# Substitutions in a minibinder designed against adenylyl-sulfate kinase

The target is adenylyl-sulfate kinase from Actinomycetes.

Target sequence: MLVVFGGLPGVGKTTLSRQVAQRLGATWLRVDALEAAMWRVGLPRDGAVGLAAYSVAHAAAAGQLALGGLVVVDAVNPVEEARQGWRDLAAAQDVPLRLVEVVCSDEAEHRRRVEQRRPEPDQPTTPTWSDVAGLRYDPWHGDRLTVDAAAGSDGCVDNVLAYCGR

Starting binder sequence: SPFLTLFLFFFRINGYDGLEEAKRQGMDDEEAAEYLMTRDPSFRAVLDAYAADIGSAEEARRVMRSSFDRLLAEARA

Here is the predicted structure of the unmutated complex.
């Protein structure tokens, strides 16, 4: 089974995806952490490195899925083409797909989370609210679960697990 | 192909911004598209990876050029 999270920075998707991965015993793949690892070894902060992080996540997910493993992916997934890439992977591997759209319906809380976020080794830079507000982000279409993490991610975990048939 | 989807993803994120930057430097629409396809390190890297995946540099260039032509047409609408 492939479980893929999407959402704007600061909506709470990383906390939620980590908790779901722990509960499933799944391999947890964070695209932002993969990208930061590439910067760490001297690769530039550009769009090709951003794409490479998704490509590496696809390859790692494919390997785990081929072994019968459970995979949870944490990424912004900002455009339909990014989301379609995970559909194509799940279809190629002949495994169930679960797409989880994470939103924060409370804009003031969302802004507060973005502005209060501190750099970490696997995320050495954090976007400003202006960066998040200006991010190219398509509406979601098609089969998915939408979860609202405005009150925090803890209440969302059981909903995602039920959506995964767990 | 998985690379076609990733190529289109890259283009959706970076295509408009790349064209706008080239045009700010004084290029027209045609010059901007050609510059990105031939000179921009990120677009070149993605184009080369897609060309390798499908086994055809010529077809990969046609697909990328068509994608720029579509964006330019949308910007004029």
């Amino acid at each position: 089974m492939l479980v893929v999270f999407g959402g704007l920075p600061g909506v709470g998707k990383t906390t939620l995806s980590r908790q779901v991965a722990q509960r499933l015993g799944a391999t947890w793949l964070r695209v932002d952490a993969l990208e930061a690892a590439m910067w760490r070894v001297g690769l530039p902060r550009d769009g090709a490195v951003g794409l490479a992080a998704y490509s590496v996540a696809h390859a790692a997910a494919a390997g785990q899925l081929a072994l019968g493993g459970l995979v949870v992916v944490d990424a912004v997934n900002p455009v339909e083409e990014a989301r379609q890439g995970w559909r194509d992977l799940a279809a190629a591997q002949d495994v169930p797909l679960r797409l989880v759209e994470v939103v924060c319906s409370d804009e003031a809380e969302h802004r507060r989370r973005v502005e209060q976020r501190r750099p970490e080794p696997d995320q050495p830079t954090t976007p400003t609210w202006s960066d998040v507000a200006g991010l190219r982000y398509d509406p979601w279409h098609g089969d998915r679960l939408t979860v609202d993490a405005a009150a925090g991610s803890d209440g969302c975990v059981d909903n995602v697990l039920a959506y995964c048939g767990r | 192909s998985p690379f076609l989807t990733l190529f289109l993803f890259f283009f959706r994120i970076n295509g408009y911004d790349g064209l706008e930057e080239a045009k700010r430097q004084g290029m027209d629409d045609e010059e901007a598209a050609e510059y990105l396809m031939t000179r921009d390190p990120s677009f070149r890297a993605v184009l080369d990876a897609y060309a390798a995946d499908i086994g055809s540099a010529e077809e990969a260039r046609r697909v990328m050029r068509s994608s720029f032509d579509r964006l330019l047409a949308e910007a004029r609408a």

All structures and binding outcomes reported here are computed, and none has been measured.

## The first helix and the surface around target Tyr54

L6F+F9L+I13V gives a worse predicted binder than the starting design, which is retained. In the binder's first helix, Leu6 originally lies against target Leu51 and Ser55, Phe9 against Tyr54, Pro78, Val79, Glu81 and Ala82, and Ile13 against Pro78 and Val79. The variant cannot be placed reliably on the target. Smaller side chains at positions 9 and 13 may cover this surface less well, but the three effects cannot be separated.

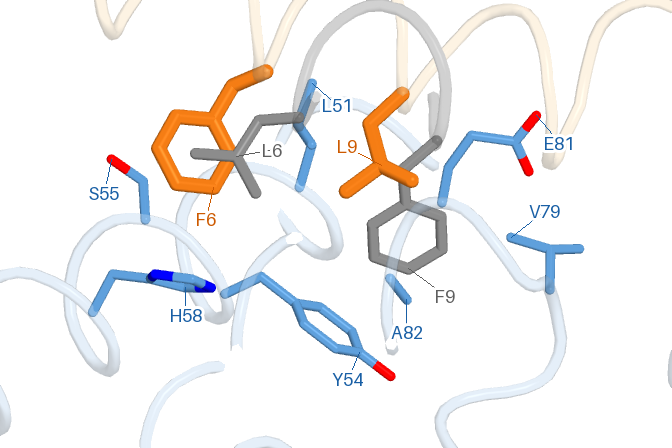
F9L and L6F near target Leu51, Tyr54, His58 and Val79, with old side chains in gray, new ones in orange and target residues in blue. Only one of the repeated predictions is pictured each time, with dashes for its possible hydrogen bonds; a bond that most other predictions lack is treated as absent in the text.

Our calculations indicate that F9H disfavors complex formation, so the starting design stays. No dependable binding geometry emerges. Histidine keeps a ring at binder position 9 but is smaller and more polar, which probably suits the nonpolar surfaces of target Tyr54, Pro78, Val79 and Ala82 less well.

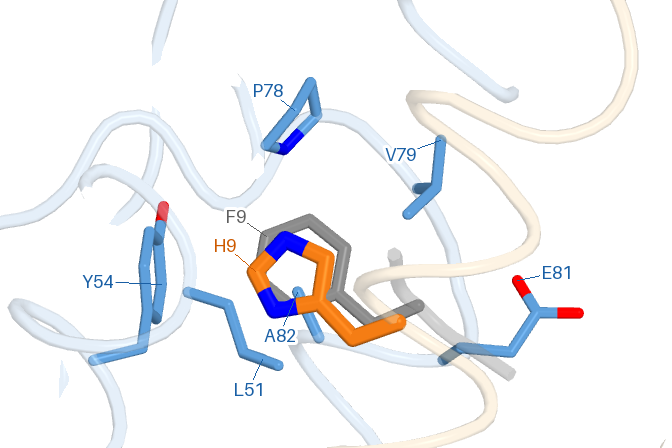
F9H among target Leu51, Tyr54, Pro78, Val79, Glu81 and Ala82.

T5N+F9I+D17E is expected to lower affinity and is not kept. In the starting design, binder Thr5 touches target Glu81, Gln84 and Gly85 and hydrogen-bonds to Asp88, while binder Asp17 forms a salt bridge with target Arg136. The variant's contacts are uncertain. Isoleucine branches close to the backbone and may not fill the space of the Phe9 ring, although the other substitutions could also contribute.

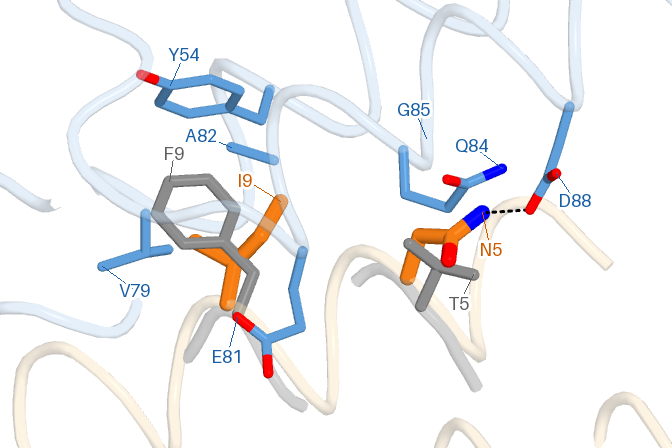
F9I and T5N with target Tyr54, Val79, Glu81, Gln84 and Asp88.

L6F+I13R+A45T yields a better predicted binder and becomes the best design so far. Binder Phe6 keeps the leucine's contacts with target Leu51 and Ser55 and also reaches Tyr54 and His58. Binder Arg13 only grazes target Gly50, Tyr54, Pro78 and Val79. In the binder's third helix, Thr45 meets target Ala48, whereas the original alanine had no lasting contact.

Binder Val46 also gains target Ala48, and binder Ser42 exchanges its hydrogen bond to target Asp46 for simple packing. Binder Thr5 loses its close contact with target Gly85 and its hydrogen bond to Asp88. The wider reach of Phe6 is a plausible source of the gain, but no variant isolates it.

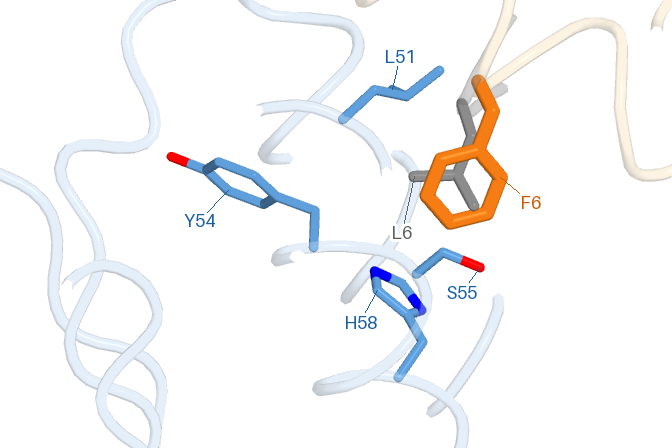
L6F beside target Leu51, Tyr54, Ser55 and His58.

## The patches at target Gly47 and Pro78

In our calculations, F10M strongly disfavors complex formation relative to the best design so far, and it is dropped. Binder Phe10 rests on target Gly47 and Leu51, whereas the methionine variant has no well-defined position. Glycine leaves the target backbone exposed, and a flat ring may cover it better than a flexible chain does.

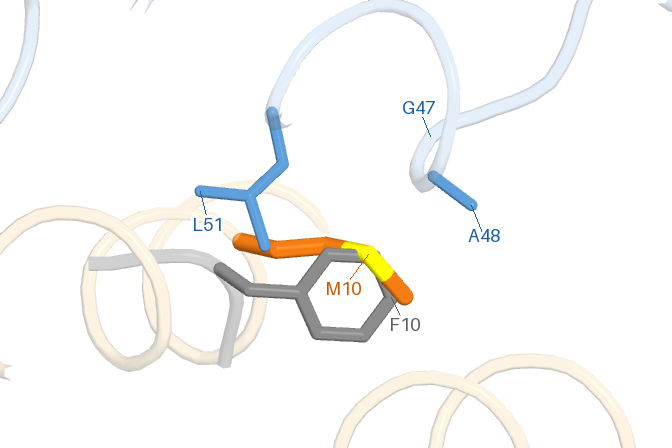
F10M next to target Gly47, Ala48 and Leu51.

F10N is expected to lower affinity sharply and is also dropped. The bound arrangement is again unresolved. Asparagine is short and polar, with little nonpolar surface to offer target Leu51. Together with the methionine result, this suggests that binder position 10 depends on the size and shape of the ring, beyond hydrophobicity alone.

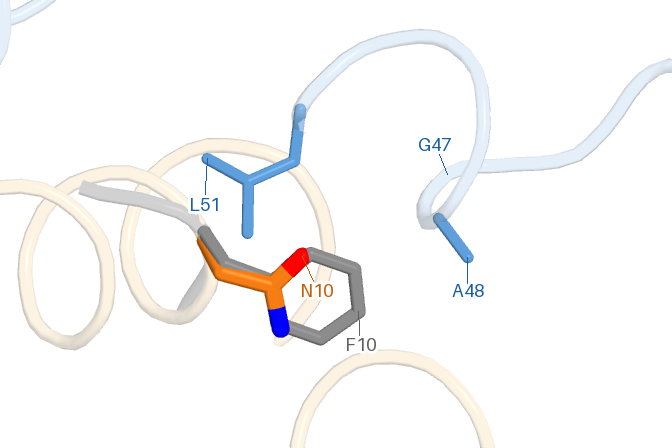
F10N next to target Gly47, Ala48 and Leu51.

T5Q+F9M+R13Y produces essentially no change in predicted binding, and the best design so far stands. Binder Gln5 lies against target Gln84, where threonine only brushed Glu81, Gly85 and Asp88. Binder Met9 retains target Tyr54, Glu81 and Ala82 but gives up Leu51, Pro78 and Val79. Binder Tyr13 replaces the arginine's light contacts with packing against target Pro78, Val79 and Arg136. The tyrosine may thus compensate by covering surface that methionine vacates.

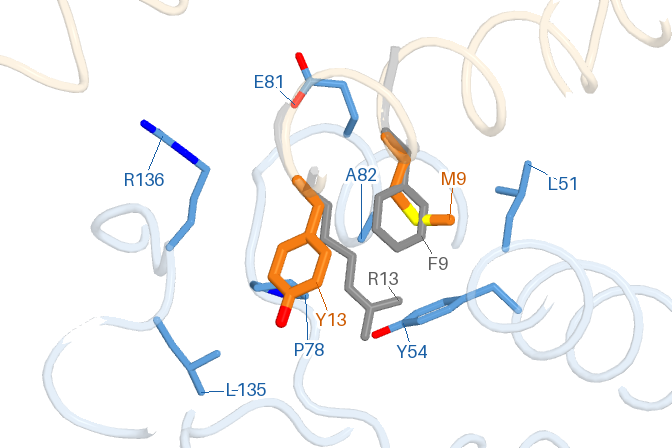
F9M and R13Y with target Leu51, Tyr54, Pro78, Glu81 and Arg136.

## Outer positions and the edge near target Asp46

Our calculations indicate that F3A favors complex formation, and it is carried forward. Neither phenylalanine nor alanine at binder position 3 makes a persistent target contact, but nearby Thr5 regains its hydrogen bond to target Asp88. The effect is presumably indirect. Alanine favors helices and may help the start of the first helix settle against the target.

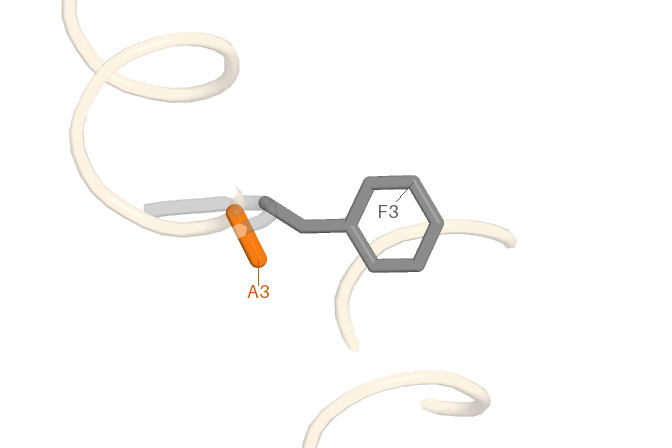
F3A, with no target residue close enough to be drawn.

A33K+T45R+V46I is expected to leave affinity about the same and is not adopted. Position 33, in the binder's second helix, has no regular target contact with either side chain. Binder Arg45 trades the threonine's contact with target Ala48 for a salt bridge to Asp46. Binder Ile46 keeps target Ala48 but loses Leu51, and binder Asp17 pairs with target Arg136. The salt bridges may merely offset the lost packing, or be worth little when exposed to water.

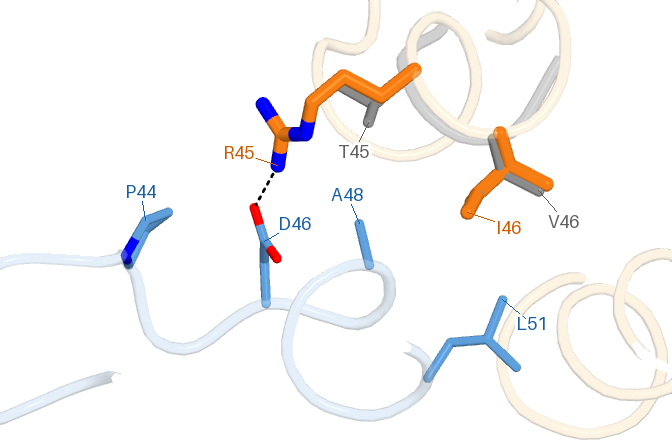
V46I and T45R near target Pro44, Asp46, Ala48 and Leu51.

N14Q makes a far worse predicted binder and is discarded. Binder Asn14 makes only a glancing contact with target Gly47, and the variant cannot be positioned with confidence. Glutamine carries the same amide on a chain one carbon longer, so space may be tight here, but the contacts do not explain so large a loss.

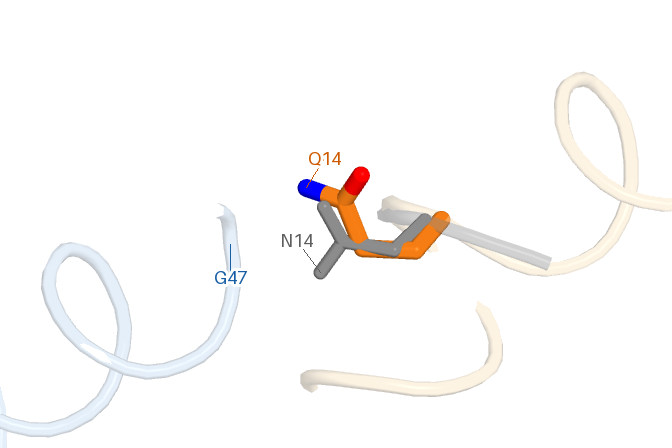
N14Q beside target Gly47.

## The charged patch at target Glu81 and Asp138

By our calculations, T5R+R12K+V46W strongly disfavors complex formation, leaving the best design so far unchanged. In that design, binder Arg12 lies against target Val79 and Glu81 and forms salt bridges with Glu81 and Asp138, despite the like charge of nearby Arg136. Binder Thr5 contacts target Gln84 and Asp88, and binder Val46 contacts target Ala48 and Leu51.

The variant's interface is unresolved. Lysine keeps the positive charge but may not span both acids as arginine's broad guanidinium group can. The added bulk at positions 5 and 46 could equally be responsible.

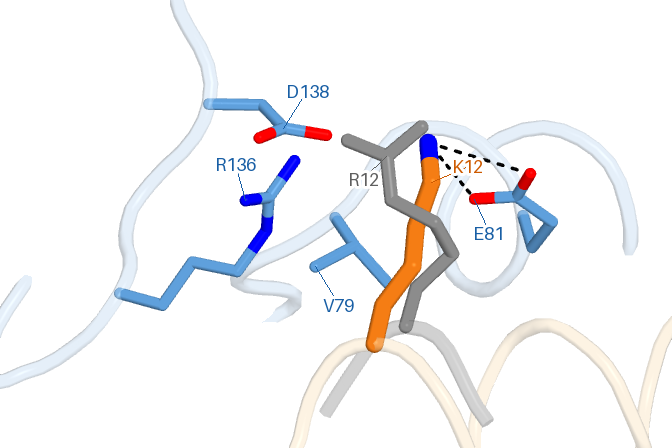
R12K with target Val79, Glu81, Arg136 and Asp138.

F6I+R12D+T45Q is expected to reduce affinity greatly and is set aside. No reliable complex is obtained. The binder loses the ring that reaches target Tyr54 and His58, along with the threonine beside target Ala48. Binder Asp12 would also face the negative charges of target Glu81 and Asp138. Repulsion is a likely contributor, although its share is unknown.

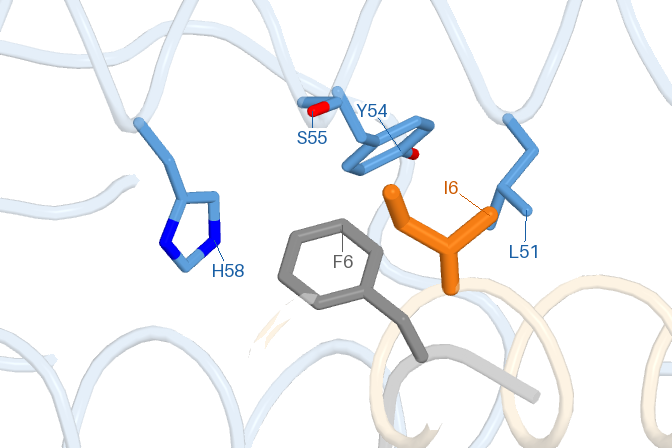
F6I laid onto the earlier design's pose, beside target Leu51, Tyr54, Ser55 and His58.

## The middle of the first helix

F11L gives a better predicted binder and becomes the best design so far. Binder position 11 has no sustained target contact before or after the change. Among its neighbors, Phe9 gains contact with target Pro78 and Phe10 loses contact with target Ala48. The smaller side chain may adjust how the helix sits, although direct contacts do not account for the gain.

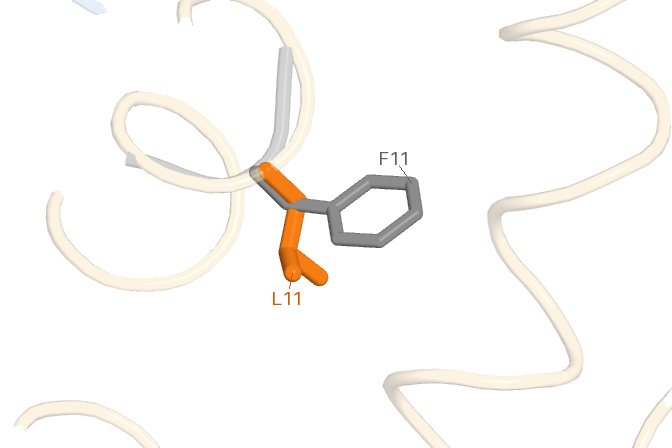
F11L, with no target residue near enough to be shown.

Our calculations indicate that F9L strongly disfavors complex formation, so Phe9 is retained. Its ring spans target Leu51, Tyr54, Pro78, Val79, Glu81 and Ala82, while the leucine variant has no trustworthy placement. Here F9L is tested alone, which suggests that hydrophobicity is not sufficient. Leucine probably lacks the reach of phenylalanine, which the longer, more flexible methionine may have partly supplied.

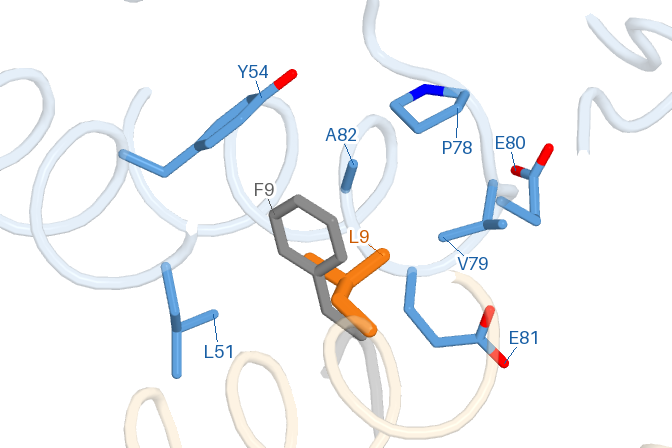
F9L laid onto the earlier design's pose, among target Leu51, Tyr54, Pro78, Val79, Glu81 and Ala82.

F9I+R12H+R13Q is expected to lower affinity steeply and is not carried forward. Its new contacts cannot be assigned. It removes the binder's Phe9 ring, the Arg12 that pairs with target Glu81 and Asp138, and the Arg13 that now rests on target Pro78. Histidine is shorter than arginine and mostly uncharged at neutral pH, so both salt bridges and packing may suffer.

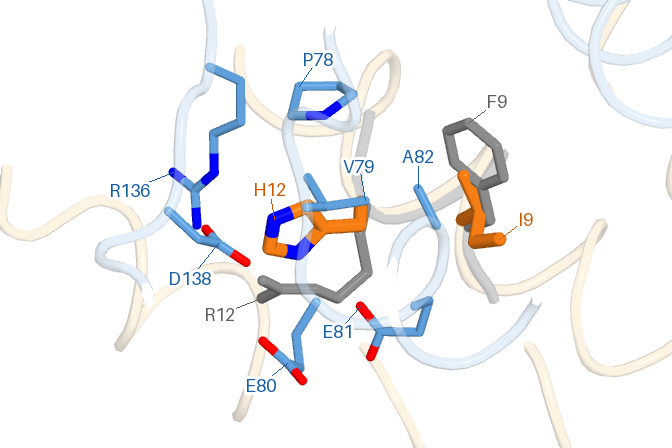
F9I and R12H laid onto the earlier design's pose, near target Pro78, Val79, Glu81, Arg136 and Asp138.

F6V+F10M+R12L gives a far worse predicted binder, with no settled binding geometry, and is discarded. It takes away the two rings flanking Phe9, both of which touch target Leu51, and leucine cannot form salt bridges with target Glu81 or Asp138. F10M alone already caused a large predicted loss in an earlier design, so the cost of the other two substitutions cannot be judged.

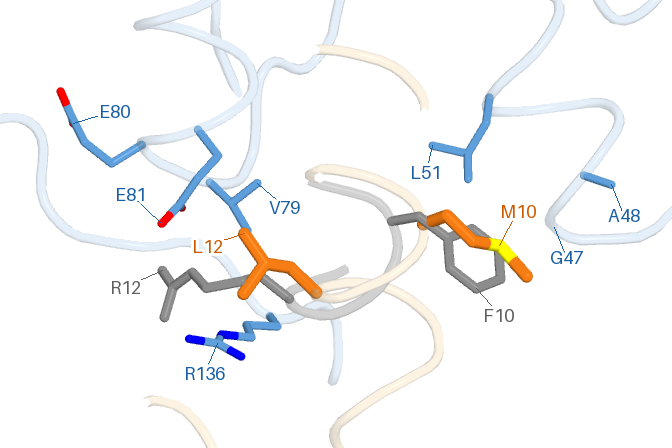
R12L and F10M with target Gly47, Leu51, Val79, Glu81 and Arg136.

## The whole interface

The best design overall carries F3A+L6F+F11L+I13R+A45T. It is predicted to bind far better than the starting design, and its interface is modelled with confidence.

Final binder sequence: SPALTFFLFFLRRNGYDGLEEAKRQGMDDEEAAEYLMTRDPSFRTVLDAYAADIGSAEEARRVMRSSFDRLLAEARA

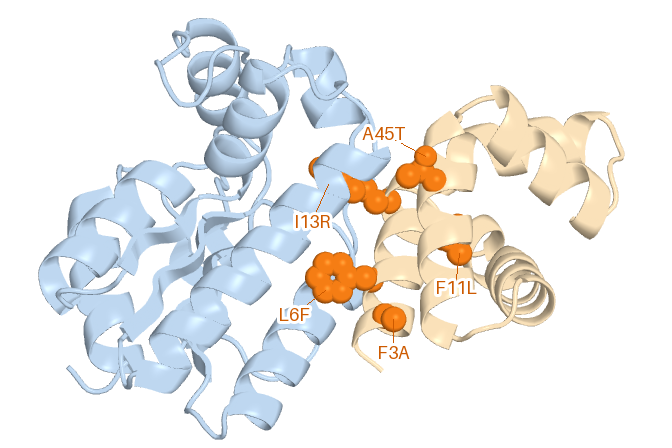
The final complex, with the target in pale blue, the binder in pale orange and side chains that differ from the start as orange spheres.

The predictions favor a binder helix that presents three aromatic rings around target Leu51. Binder Phe6 extends to target Tyr54, Ser55 and His58, binder Phe9 links target Tyr54 to the stretch from Pro78 to Ala82, and binder Phe10 covers target Gly47. Single substitutions support phenylalanine at positions 9 and 10, whereas the evidence for position 6 comes from combined changes.

Around this core, the predictions favor binder Arg12 opposite target Glu81 and Asp138, although it is never changed alone. Binder Thr5 hydrogen-bonds to target Asp88, binder Ser42 and Val46 line the surface around target Ala48, and binder Glu74 pairs with target Arg136 despite nearby Asp138. Binder positions 13 and 45 appear more permissive. Off the contact face, alanine at position 3 and leucine at position 11 are each preferred to phenylalanine.

The predictions argue against leucine or histidine at binder position 9, methionine or asparagine at position 10, and glutamine at position 14. Every variant that places isoleucine at position 9 or replaces Arg12 also fares worse. Methionine at position 9 is tolerated in its one test, where Tyr13 covers part of the surface it leaves open.